# A minibinder against a DUF3846 domain

The surface that this minibinder covered on its target, a DUF3846 domain-containing protein from Lachnospiraceae, comprised an exposed β-strand and a neighboring helix. The binder laid its first strand alongside the target's strand and its first helix against the target's helix. All structures and outcomes here were predicted by computer, and none was measured in an assay.

Target sequence: MIALFLDMENDEVRIVTVNGLQNYCRLIGCDCIEIVNREIRGKRYDIICDDEGLLKAEPQVSAVNGRGEAMLVGNLIICGEADADGNETSLAEEDIIHIRQSILILPTINNPSFHHILCFTEY

Starting binder, 69 residues: NPLSGLSAEELLRLVVRAARKVEAEDPDAVIDARIVSPNGDFSVSVTASSDADKEAFQRKFARLIEEHQ

Each mutant carried one change to the binder and was compared with the working design, the best found up to that point.

## The paired strands and the binder's helix

I31Y replaced a binder strand residue that rested against the target's Thr17 and hydrogen-bonded to it through the backbone. Predicted affinity was far lower. The mutant could not be placed reliably on the target, perhaps because an aromatic ring fitted poorly where β-branched isoleucine had suited the strand.

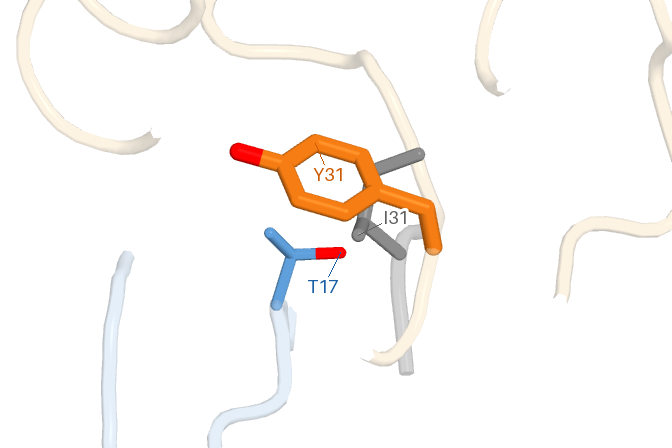
I31Y beside the target's Thr17, with the old side chain gray, the new one orange and target residues blue. Dashes in these pictures mark polar contacts in a single prediction; some don't hold up in repeat predictions, and the text doesn't count them.

I31P altered the same partner of the target's Thr17. It underperformed badly in silico, with no dependable binding mode. Proline lacks an amide hydrogen and restricts the backbone, so it probably disrupted the strand pairing.

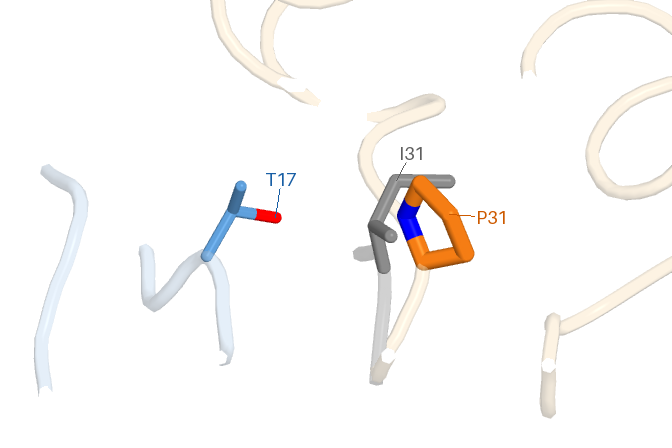
I31P near the target's Thr17, with the designs superimposed.

In the binder's first helix, E9I replaced a glutamate that touched the target's Ile97. Computed binding went down sharply, and the binder's placement became uncertain. Although isoleucine might seem a natural partner for Ile97, the lost negative charge may have mattered more.

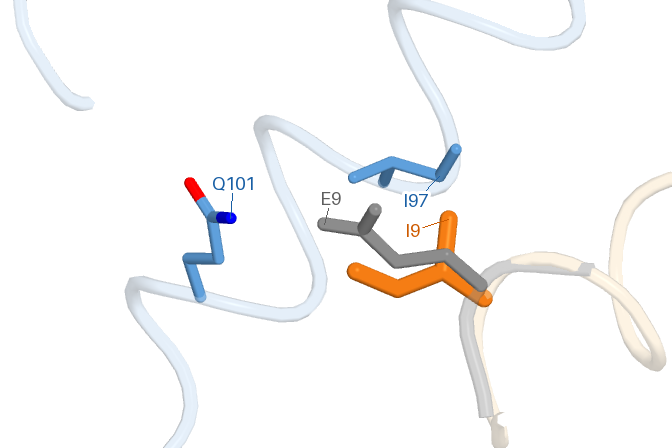
E9I near the target's Ile97 and Gln101, with the designs superimposed.

A33P changed the binder alanine whose backbone paired with the target's Ile15. Predicted affinity was much lower, and no trustworthy complex emerged. Here too, proline was probably incompatible with hydrogen bonding between the strands.

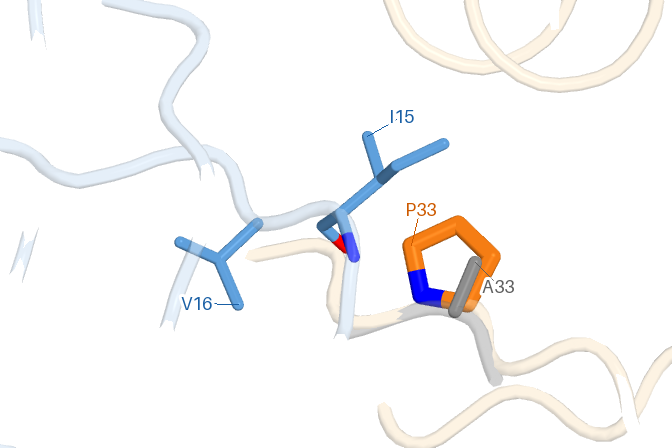
A33P near the target's Ile15 and Val16, with the designs superimposed.

E23Q neutralized a binder helix residue that hydrogen-bonded to the backbone of the target's Met1. The mutant underperformed in silico and had no well-defined position. Glutamine has nearly the same shape as glutamate, which suggested that the charged carboxylate mattered at the start of the target chain.

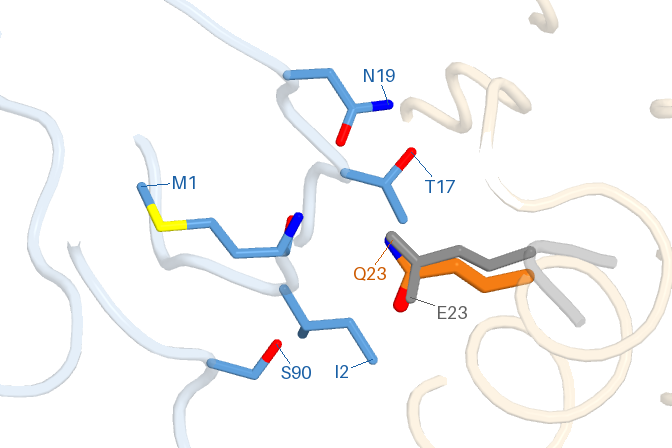
E23Q with the target's Met1, Ile2, Thr17, Asn19 and Ser90.

## The rim and the charged contacts

S49D placed an acid in a binder loop, where serine had made no consistent contact with the target. Computed binding went up, and this mutant became the working design. Asp49 formed a salt bridge with the target's Arg26, so the gain probably came from giving an idle position a partner.

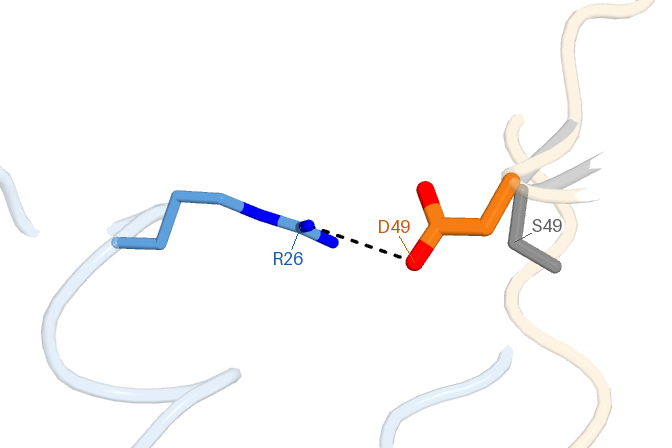
S49D and the target's Arg26.

E23R reversed the charge of the binder glutamate that touched the target's Met1 and bonded to its backbone. Predicted affinity was far lower. The binder adopted another orientation, with Arg23 against the target's Asn37. Arginine cannot accept a hydrogen bond as a carboxylate does, which may have cost the original anchor.

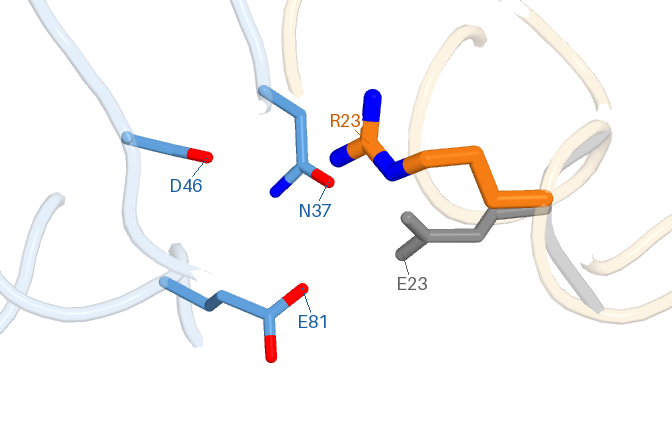
E23R with the target's Asn37, Asp46 and Glu81, the designs superimposed.

R13Y replaced a binder helix arginine that lay against the target's Glu93 and Ile97 and formed salt bridges with Glu93 and Glu94. It underperformed by a wide margin in silico. Tyrosine still touched Glu93 and Ile97, but both bridges vanished, as did one from the binder's Arg17 to Glu93. The binder's Leu12 gained contact with Ile97, while its Arg34 came near the like-charged target Arg14. Packing apparently could not replace positive charge at this acidic patch.

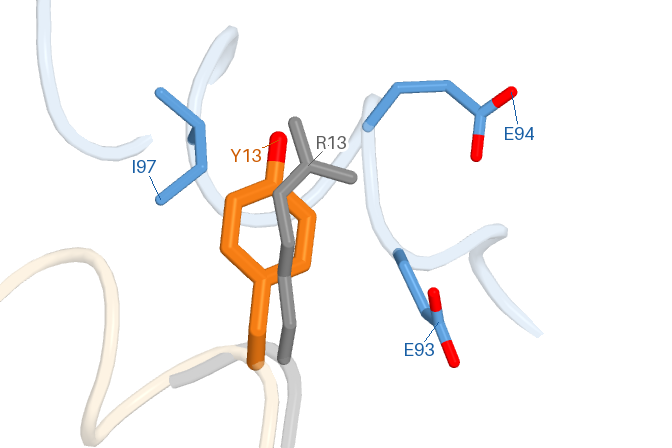
R13Y with the target's Glu93, Glu94 and Ile97.

## The strand and the loop leading into it

I31E put a charge in place of the binder isoleucine paired with the target's Thr17. Computed binding went down steeply, and the model found no convincing arrangement. With tyrosine and proline also disfavored, the position seemed to need isoleucine's nonpolar, strand-favoring shape.

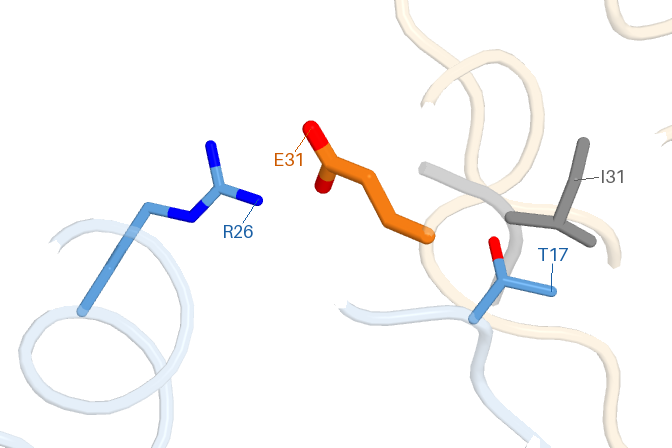
I31E near the target's Thr17 and Arg26, with the designs superimposed.

A33V enlarged the binder residue that shared backbone hydrogen bonds with the target's Ile15. Predicted affinity was lower. Val33 paired with the target's Ile35 instead, and the binder's Arg13 no longer rested against the target's Glu93. Valine usually suits strands, but the original arrangement may have lacked room for it.

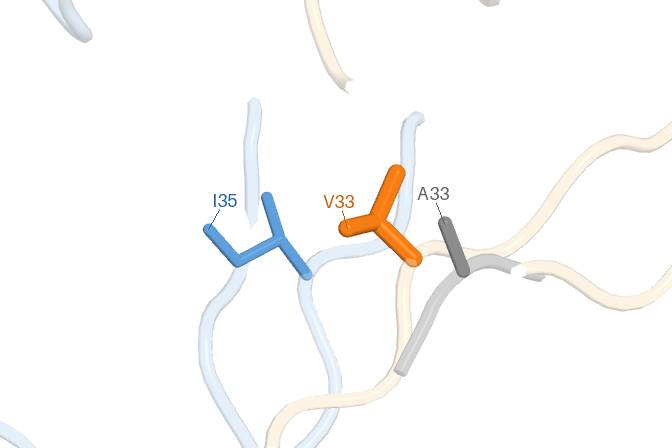
A33V and the target's Ile35, with the designs superimposed.

A33I put a still larger side chain on the same partner of the target's Ile15. This mutant underperformed severely in silico. The binder docked differently, again pairing with the target's Ile35. The larger penalty for the larger residue supported the idea that space was tight.

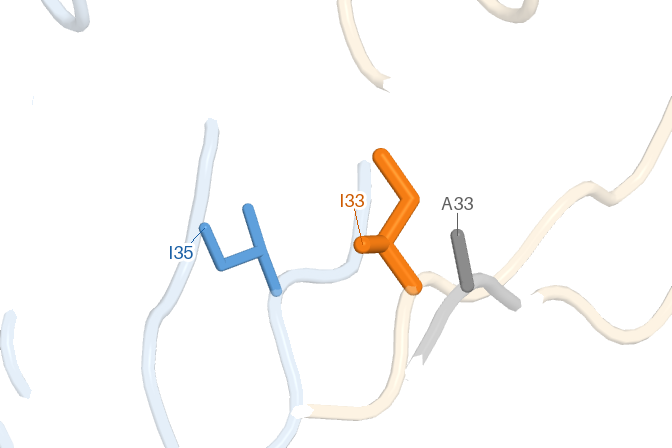
A33I and the target's Ile35, with the designs superimposed.

P27R replaced a binder loop proline whose backbone hydrogen-bonded to the target's Asn19. Computed binding went down greatly. The bond survived, so the contacts did not explain the loss, although proline's rigidity may have helped shape the loop.

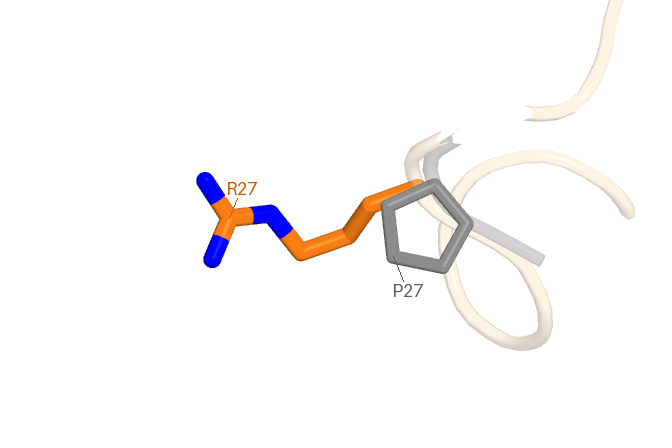
P27R, with no target residue close enough to be drawn.

In the same loop, A29R changed an alanine whose backbone bonded to the target's Thr17 and Asn19. Predicted affinity was much lower, and the docking was unreliable. A long, charged side chain may have disturbed the loop's close approach to the target.

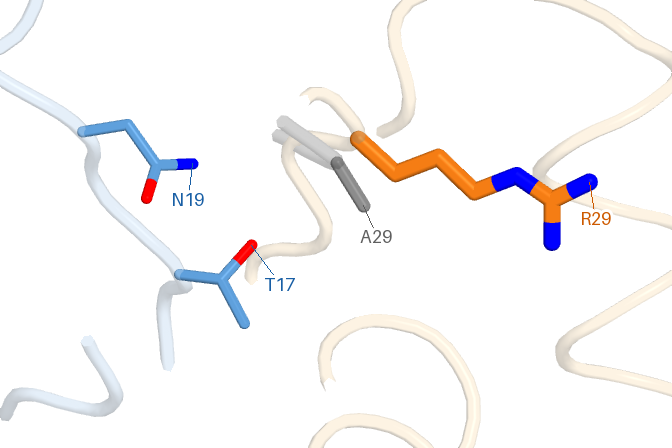
A29R near the target's Thr17 and Asn19, with the designs superimposed.

## The helix contacts and flanking loops

E9D shortened the binder acid that touched the target's Ile97. The mutant outperformed the working design in silico and replaced it, carrying Asp49 along. Asp9 kept the Ile97 contact and formed a salt bridge with the target's Arg100, which the binder's Leu12 now also touched. The shorter side chain probably positioned the charge better, whereas isoleucine had removed it altogether.

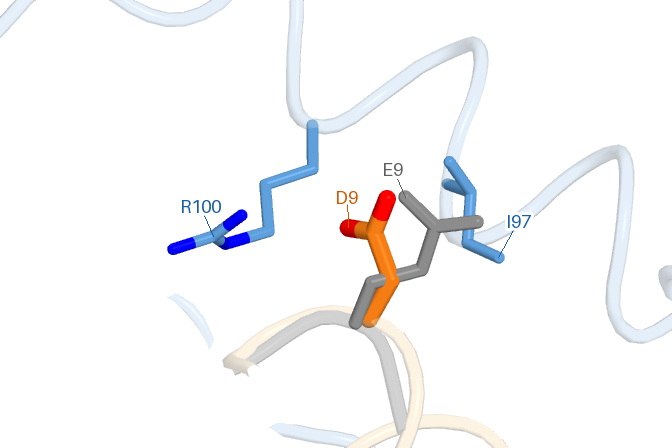
E9D with the target's Ile97 and Arg100.

D49W exchanged the binder aspartate that bridged to the target's Arg26 for a large aromatic residue. Predicted affinity was essentially unchanged, and Asp49 was retained. Tryptophan lay against the target's Asn23 and Arg26, and this packing apparently compensated for the lost salt bridge.

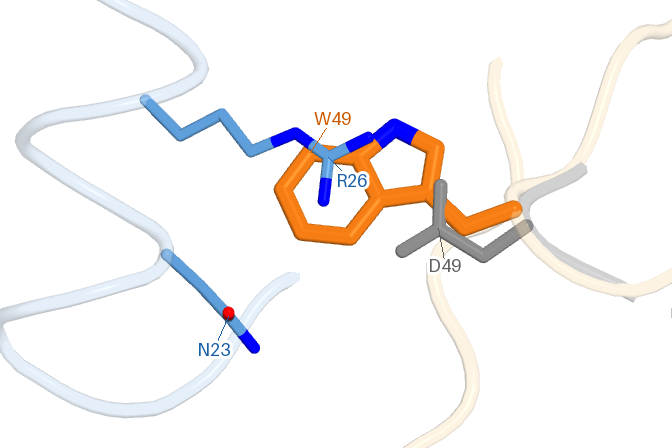
D49W with the target's Asn23 and Arg26.

E23R was then made in the design containing Asp9, again replacing the glutamate anchored to the target's Met1. Computed binding went down sharply once more. The binder relocated, with Arg23 touching the target's Asn37 and forming a salt bridge with its Asp46. That new pair evidently did not make up for leaving the original site.

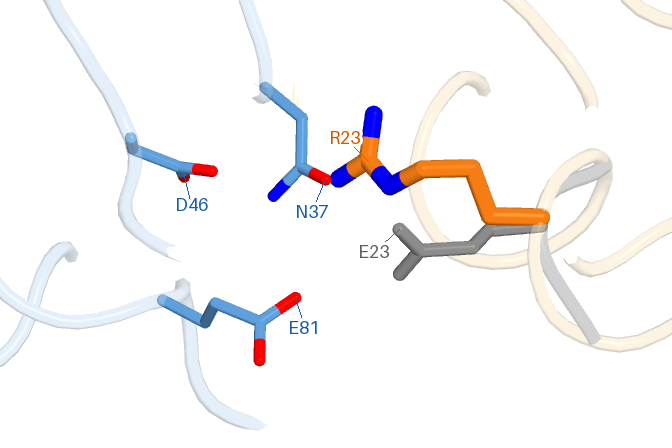
E23R with the target's Asn37, Asp46 and Glu81, the designs superimposed.

L12D put an acid in place of a binder helix leucine that contacted the target's Ile15, Ile96 and Arg100. Predicted affinity was higher, and the mutant became the working design. Asp12 preserved those contacts and added a salt bridge to Arg100. Elsewhere, the binder's Glu23 touched the target's Thr17, and the backbone of its Asp28 bonded to the target's Asn19. A short acid seemed to suit this border between nonpolar residues and a positive charge.

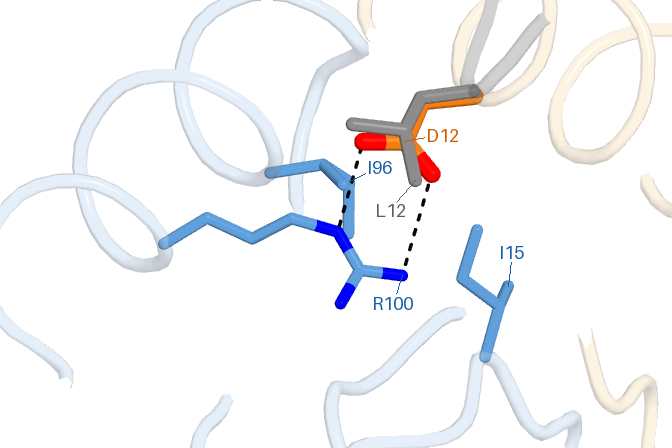
L12D with the target's Ile15, Ile96 and Arg100.

D12E lengthened that acid, which touched the target's Ile15 and Ile96 and bridged to Arg100. It underperformed in silico. Glu12 kept all these interactions, but the binder's Glu23 lost contact with Thr17 and its Asp28 lost the bond to Asn19. The extra methylene may have shifted the binder's seating, so charge alone did not appear sufficient.

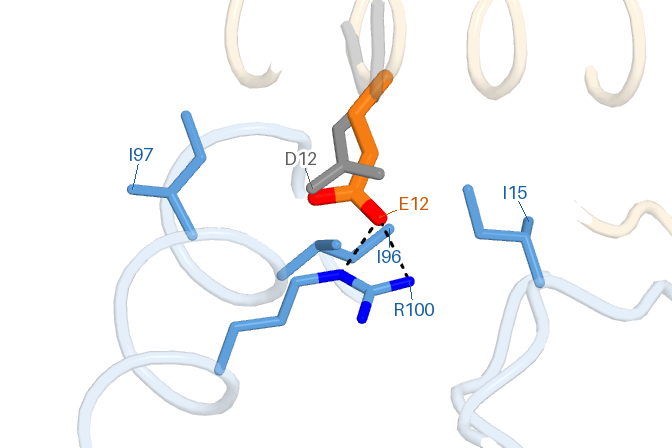
D12E with the target's Ile15, Ile96, Ile97 and Arg100.

D28N neutralized the binder loop residue whose backbone bonded to the target's Asn19. Computed binding stayed about level, and Asp28 was kept. Asn28 also hydrogen-bonded to Asn19, suggesting that the charge here mattered little.

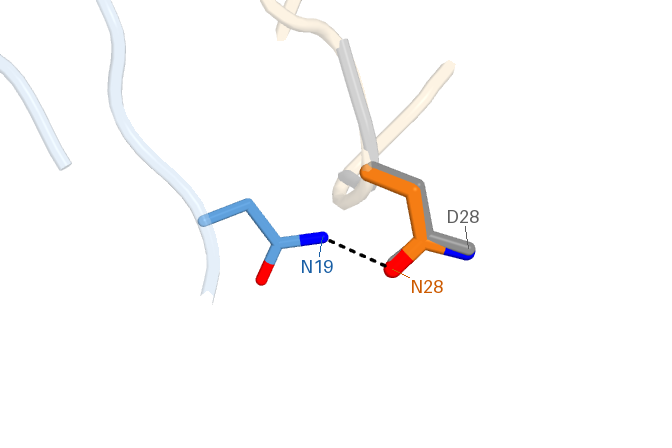
D28N and the target's Asn19.

## The whole interface

The best design combined S49D+E9D+L12D, and its predicted affinity was far higher than that of the starting binder. Its interface was modelled with confidence. Asp49 bridged to the target's Arg26 and Asp12 to its Arg100, while Asp9 touched Ile97 but no longer showed its own bridge to Arg100.

Final binder sequence: NPLSGLSADELDRLVVRAARKVEAEDPDAVIDARIVSPNGDFSVSVTADSDADKEAFQRKFARLIEEHQ

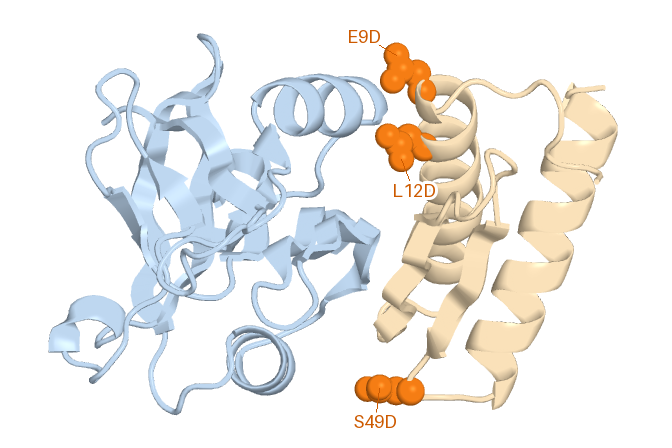
The final complex, with the target pale blue, the binder pale orange and the side chains that differ from the start as orange spheres.

## What this target wants from a binder

The predictions favored an intact strand pairing with the target's Ile15 and Thr17, supplied by β-branched isoleucine at binder position 31 and small alanine at 33. They disfavored proline at either position, tyrosine or glutamate at 31, and branched side chains at 33. In the preceding loop, Pro27 and Ala29 were both preferred to arginine, while position 28 accepted aspartate or asparagine.

Along the binder's helix, the predictions favored matching the target's charges with side chains of suitable length. Arg13, accompanied by Arg17, suited the acidic patch at the target's Glu93 and Glu94, where tyrosine was a poor substitute. Near the target's Arg100, aspartate was preferred at positions 9 and 12 over both glutamate and the aliphatic residues tried. Position 23 favored glutamate against the target's Met1 backbone, with glutamine and especially arginine to be avoided. At the rim, the predictions favored a residue at position 49 that reached the target's Arg26, whether through aspartate's charge or tryptophan's broad surface.